# Side-chain replacements in a minibinder against a DUF2513 protein

A phenylalanine on a β-strand is the most distinctive residue of this site on the DUF2513 domain-containing protein from an unclassified Synechococcus. The site also includes small and aliphatic residues, a pair of acids, and a loop bearing proline and histidine.

Target sequence: MFSDPFIDEQFIRKLLRDINERRNDLPLHDRKIWPDAPDKILDHLQIIIDHNLIEGALIPFRGERTICIDKITWQGEEVLNRSS

Starting minibinder, 94 residues: NIEIMIETLEEISENVNELEEILKNYDFDDSEEDKKAKEQIRLKLIFLIFAADDLIEEAEEEKKEENSEEIREILKELREIRELLKELIKKVEQ

A model of the two together, with the target as the first chain:
């Protein structure tokens, strides 16, 4: 559970579920999971990386942010399995 | 659009050269900080393979429509970059 009230935990869980559905295909970059990856998704993926919920990297490329996702950590799995 | 392809190729090449320089000059140890740095480099190399493969696909489609010398040169360079990326990934995984 996140203590920061600015963090939309339900959205974080949605993104983790999206990643988990493609778990066997990792590593993937963000556009393979979300083809139009808006800033909201990229911002929350950065939060996910910062909280060690996935192993990944933010990579600036051609004036845009791109995120490569390698795996879901055990901390990320805890968030996925929480019933809230 | 060949101009966009050339710009993308140039940025891929710049990123590859930067990472090659880092891997050549940096002696990574077993610290948590260096392990994380290596993983970030590995992920960037993997992303650059994705970017190169996407551009190869785009250039192959353009080649079918118009088989210009510029497209053939782009494809040749991309394939060389892709091979270098594979070598760099092996290096970082050791």

Binder helix 1 lay against target F61 and R62, helix 2 ran across the strands and the P27–H29 loop, and helix 3 stayed clear of the interface. Each step applied replacements to the baseline, the best design up to that point. All structures and outcomes described here were computed from models of the interface, not measured.

## Step 1: K44I, F50Q and I81A

With K44I, F50Q and I81A, predicted affinity stayed about level, and the baseline was retained. Binder F50 had rested on target P27, L28 and H29, whereas Q50 hydrogen-bonded to the P27 and H29 backbone and still touched H29, now joined by binder F47. Polar bonds may have offset the lost aromatic packing. I44 kept the contact with target I59, and position 81 lay outside the interface.

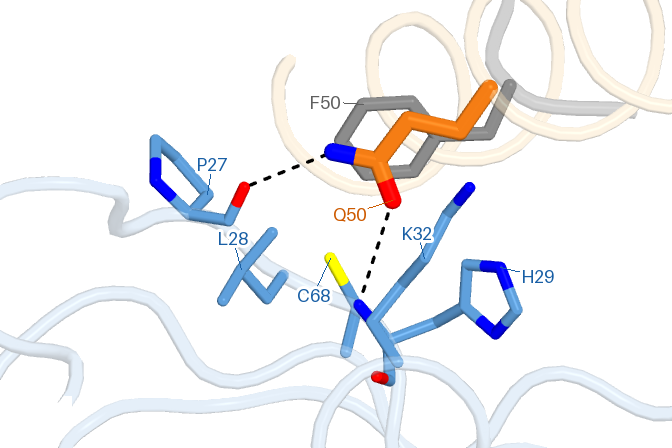
F50Q, with the old side chain in gray, the new one in orange, and target P27, L28, H29, K32 and C68 in blue. These views use one predicted model apiece and draw its polar contacts as dashes; the discussion ignores those that don't recur across predictions.

## Step 2: D54E, K76E and E77S

The replacements D54E, K76E and E77S made little difference to the ranking and were not kept. Binder D54 had only grazed target H29 and K32. The longer E54 reached H29 with a hydrogen bond, without net benefit in this combination. Positions 76 and 77, on helix 3, had no lasting target contact.

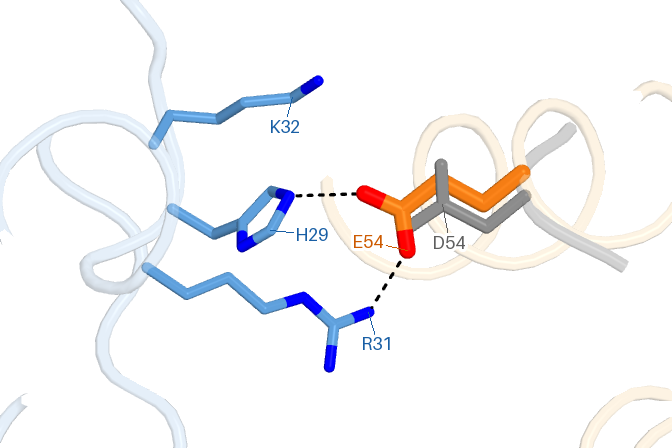
D54E beside target H29, R31 and K32.

## Step 3: T8S, R42K and L43R

After T8S, R42K and L43R, computed binding went down sharply, and the set was dropped. The variant could not be placed reliably, so its contacts are unknown. In the baseline, T8 had met target F61 and R62, R42 had paired with D70, and L43 had covered G56, A57 and D70. Burying a charged arginine in place of that leucine was plausibly costly, although its effect was not isolated.

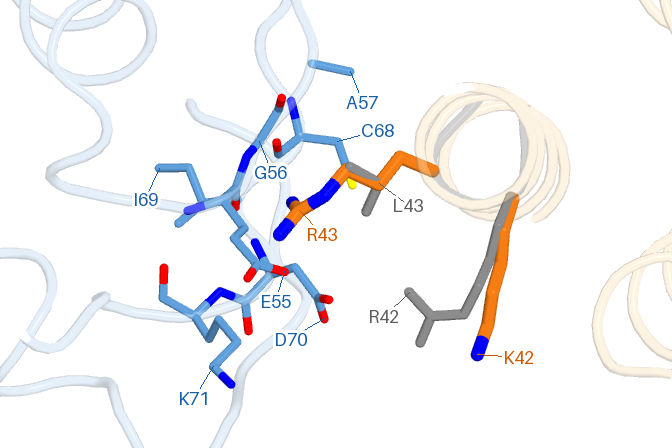
L43R and R42K superimposed on the baseline pose, near target G56, A57, C68 and D70.

## Step 4: I46V, F50Q and A51I

Combining I46V, F50Q and A51I raised predicted affinity, and this design became the baseline. V46 still touched target P27, and Q50 again bonded to the loop backbone. I51 put a larger hydrophobic group against target F61, which binder L48 now also reached, while binder F47 gained target H29. Since F50Q had appeared in a neutral set, fuller packing around F61 is a reasonable but unproven explanation.

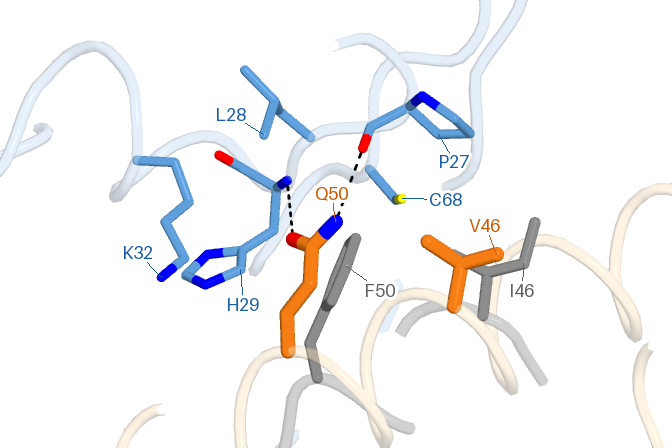
F50Q and I46V with target P27, L28, H29, K32 and C68.

## Step 5: I56R, K76E and E77S

The design carrying I56R, K76E and E77S ranked lower and was set aside. None of these positions steadily touched the target before or after, yet binder Q40, L43 and L48 lost their respective contacts with target A57, C68 and F61. The helix 3 replacements had been tolerated in step 2, which suggests that arginine at 56 may have disturbed the binder's own packing.

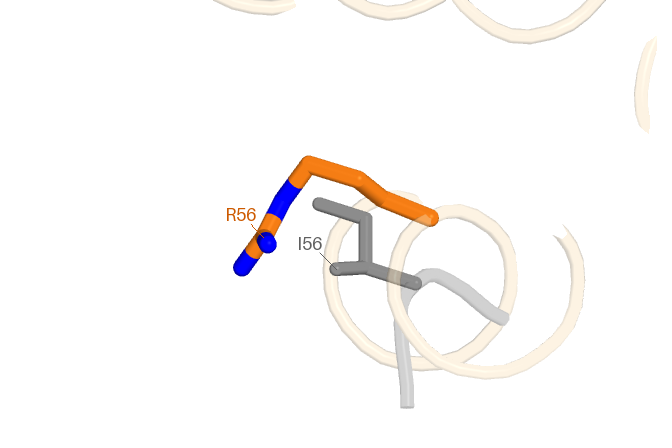
I56R, with no target residue near enough to be drawn.

## Step 6: E11D, D54I and K64D

With E11D, D54I and K64D, predicted affinity fell steeply, leaving the baseline unchanged. No dependable binding geometry emerged. Binder E11 had lain against target F61 and R62 and bonded to the R62 backbone, which a shorter aspartate might not reach. Isoleucine could not preserve the salt bridge that D54 made with target K32 in this baseline. Binder K64 had been away from the interface.

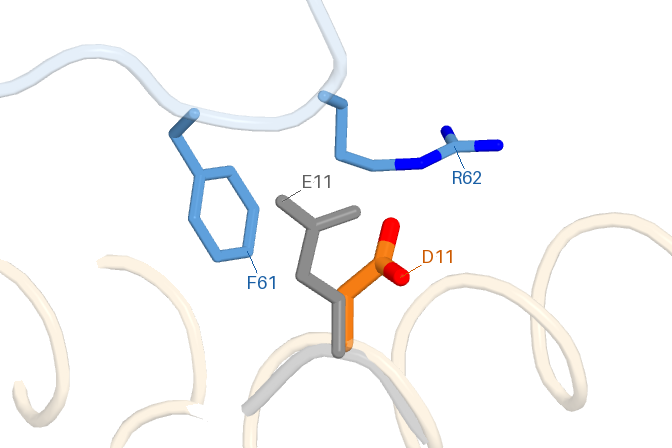
E11D overlaid on the baseline pose beside target F61 and R62.

## Step 7: E11V, L43Y and L48I

E11V, L43Y and L48I together ranked far lower and were rejected. The model left the binder's placement uncertain. Binder L43 had fitted among target P27, G56, A57, C68 and D70, where tyrosine may be too bulky. Valine lacked the hydrogen-bonding group of E11, and β-branching at 48 could have altered packing against target F61.

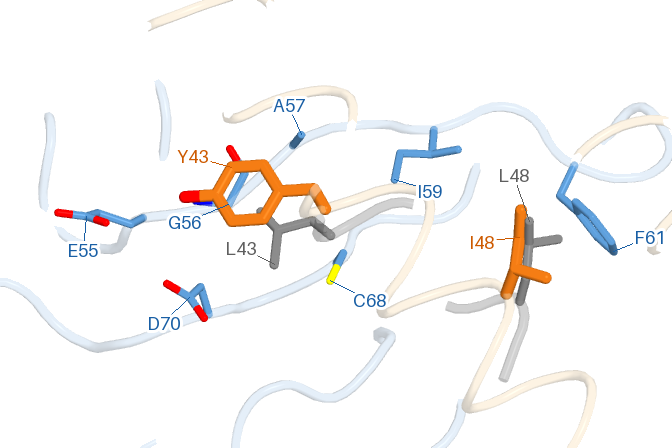
L43Y and L48I with target residues including G56, A57, F61 and D70.

## Step 8: E39Y, R42Y and V46I

Introducing E39Y, R42Y and V46I left computed binding essentially unchanged, so the baseline stood. Binder E39 had sat near the like charges of target E55 and D70, and Y39 instead hydrogen-bonded to both. Y42, however, gave up the salt bridge to D70, so a gain and a loss may have cancelled. I46 touched target P27 as valine had, while binder I51 gained target H29 and Q40 lost target A57.

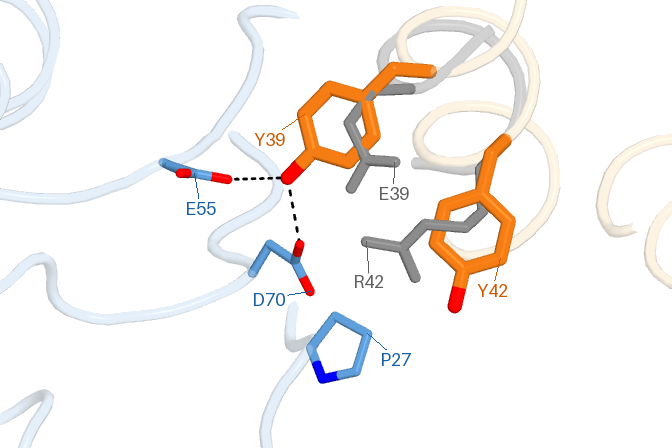
E39Y and R42Y near target P27, E55 and D70.

## Step 9: E11Y, E39Q and Q40R

The set E11Y, E39Q and Q40R caused a large fall in predicted affinity and was discarded. Binder E11 and Q40 had bonded to the target backbone at R62 and G56, respectively. Bulkier residues may have broken these geometrically demanding bonds, outweighing any relief of repulsion at 39, but there was no trustworthy complex in which to check this.

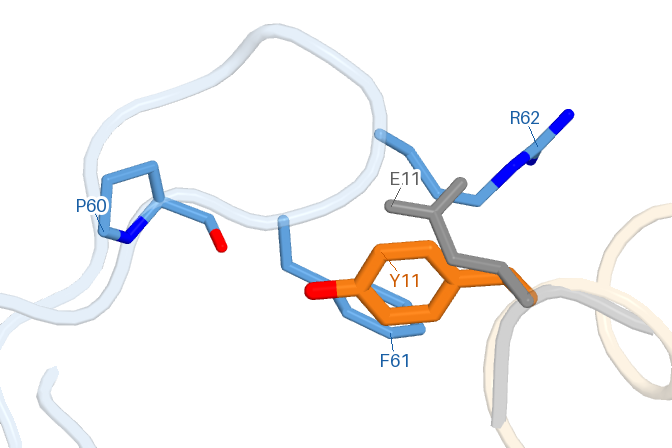
E11Y laid onto the baseline pose, with target P60, F61 and R62.

## Step 10: Q40R, K44I and V46W

With Q40R, K44I and V46W, computed binding went down, and none was carried forward. R40 bonded to the backbone of target L58 instead of G56, and neither it nor binder L43 now covered target A57. I44 and W46 kept their target partners, I59 and P27. Looser packing at A57 may have outweighed the new contacts of binder Q50 with target L28 and binder I51 with target H29.

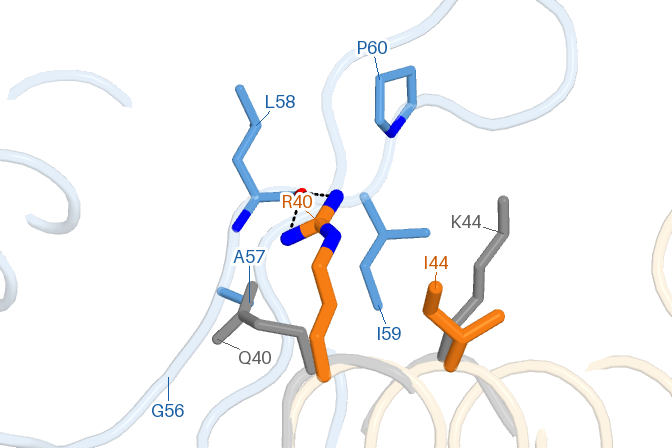
Q40R and K44I along target residues G56 to P60.

## Step 11: E11D, L43R and I51A

The variant with E11D, L43R and I51A ranked far below the baseline, which was kept. It had no well-defined position on the target. The set shortened the side chain that bonded to target R62, put a charge in the leucine's seat, and removed bulk from beside target F61. E11D and L43R had each appeared in an earlier large loss, but their shares could not be separated.

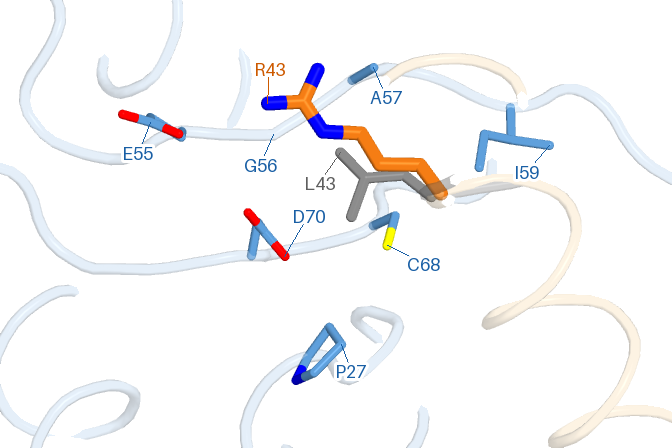
L43R among target residues including P27, G56, A57, C68 and D70.

## Step 12: E7Y, T8N and E39R

Following E7Y, T8N and E39R, predicted affinity fell markedly, and the baseline remained. Y7 lost the salt bridge that E7 had made with target R62. N8 still bonded to R62 but no longer touched target F61. R39, despite its complementary charge, merely brushed target E55, and binder Q40 lost target A57. A weakened hold by helix 1 is a likely contributor.

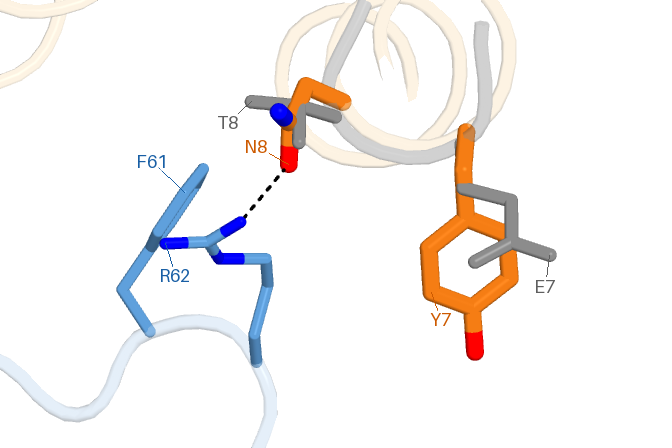
T8N and E7Y beside target F61 and R62.

## Step 13: L43W, I51T and D54E

L43W, I51T and D54E sent computed binding far down and were not adopted. The complex could not be modelled with confidence. Tryptophan may have overfilled the space that L43 occupied over target G56 and A57, while threonine offered target F61 less nonpolar surface than I51. D54E preserved the charge that had paired with target K32 and seems the least likely cause.

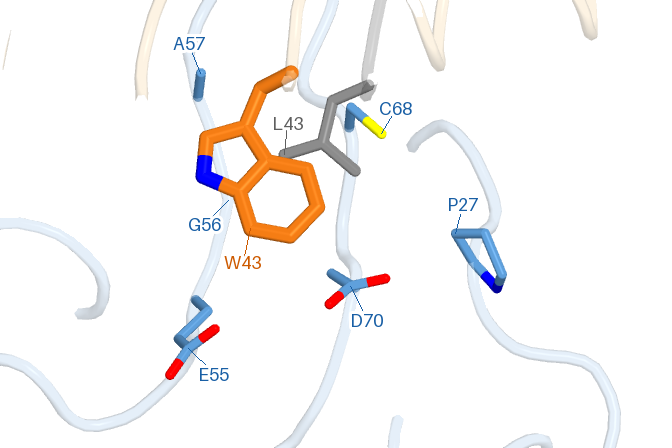
L43W with target P27, E55, G56, A57, C68 and D70.

## Step 14: E39N, D54E and E77S

With E39N, D54E and E77S, predicted affinity rose greatly, and the variant became the baseline. Neutral N39 hydrogen-bonded to target D70, where E39 had faced like charges. E54 kept the salt bridge to target K32, packed against it and bonded to target H29. Binder Q50 also reached K32, while S77 stayed off the interface. D54E and E77S had brought no gain in step 2, so the rise may reflect N39, a better setting for E54 in this baseline, or both.

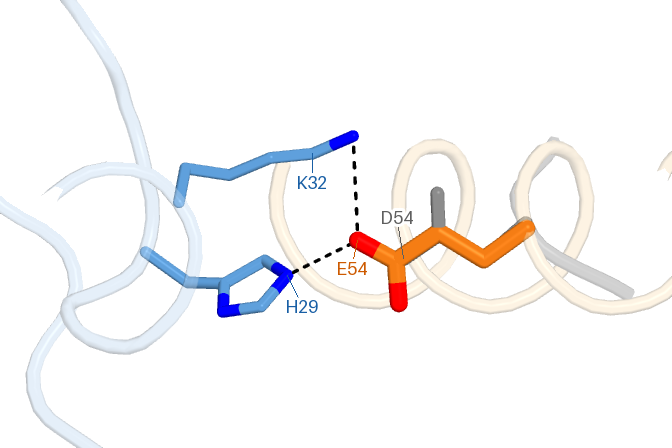
D54E next to target H29 and K32.

## Step 15: I12L, R42D and L43M

The combination of I12L, R42D and L43M ranked much lower and was abandoned. No reliable arrangement of the chains was found. Aspartate at 42 would confront target D70 with a like charge where arginine had formed a salt bridge. The other replacements remained hydrophobic but changed the shapes presented to target F61 and the G56–A57 surface, and may also have contributed.

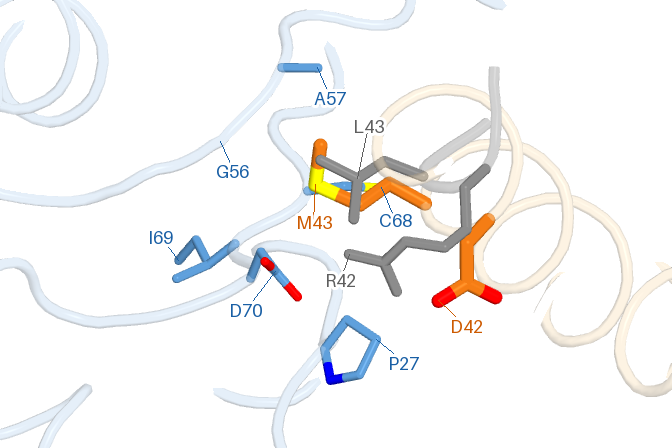
L43M and R42D near target P27, G56, A57, C68, I69 and D70.

## Step 16: K76E, I81A and K90E

After K76E, I81A and K90E, computed binding held roughly steady, and the baseline was not replaced. These helix 3 positions made no persistent contact with the target in either form, consistent with the lack of effect.

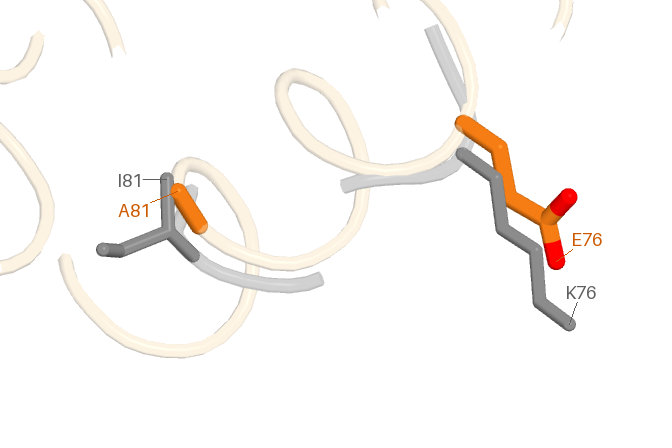
K76E and I81A, with no target residue within drawing distance.

## The design with E39N, I46V, F50Q, A51I, D54E and E77S

The best design came from step 14 and included the replacements of step 4. It ranked far higher than the start, with a confidently predicted interface.

Final sequence: NIEIMIETLEEISENVNELEEILKNYDFDDSEEDKKAKNQIRLKLVFLIQIADELIEEAEEEKKEENSEEIREILKSLREIRELLKELIKKVEQ

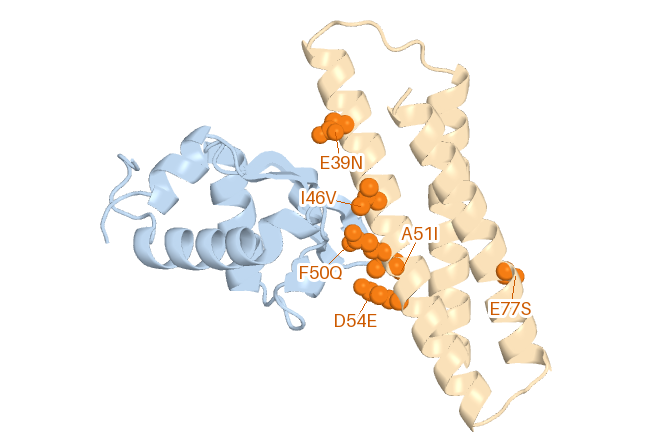
The final complex, with the target pale blue, the binder pale orange, and side chains that differ from the start as orange spheres.

The predictions favored surrounding target F61 with the hydrophobic binder residues I12, F47, L48 and I51, while E7, T8 and E11 engaged the neighbouring target R62. They also favored leucine at binder position 43, over target G56 and A57. Every set that altered E11 or L43 ranked far lower, although neither was replaced alone.

Along the target's P27–H29 loop, the preferred binder had a modest aliphatic residue at 46, glutamine at 50 to bond to the backbone, and glutamate at 54, long enough to reach both target H29 and K32. Near the target acids E55 and D70, it had a neutral hydrogen-bond donor at 39 and arginine at 42, with Q40 holding the target backbone at G56.

The models argued against charge or aromatic bulk at binder position 43, acids facing target D70, and loss of the helix 1 bonds to target R62. They also suggested caution in placing a charge at a hydrophobic position such as binder I56, even where it makes no steady contact with the target.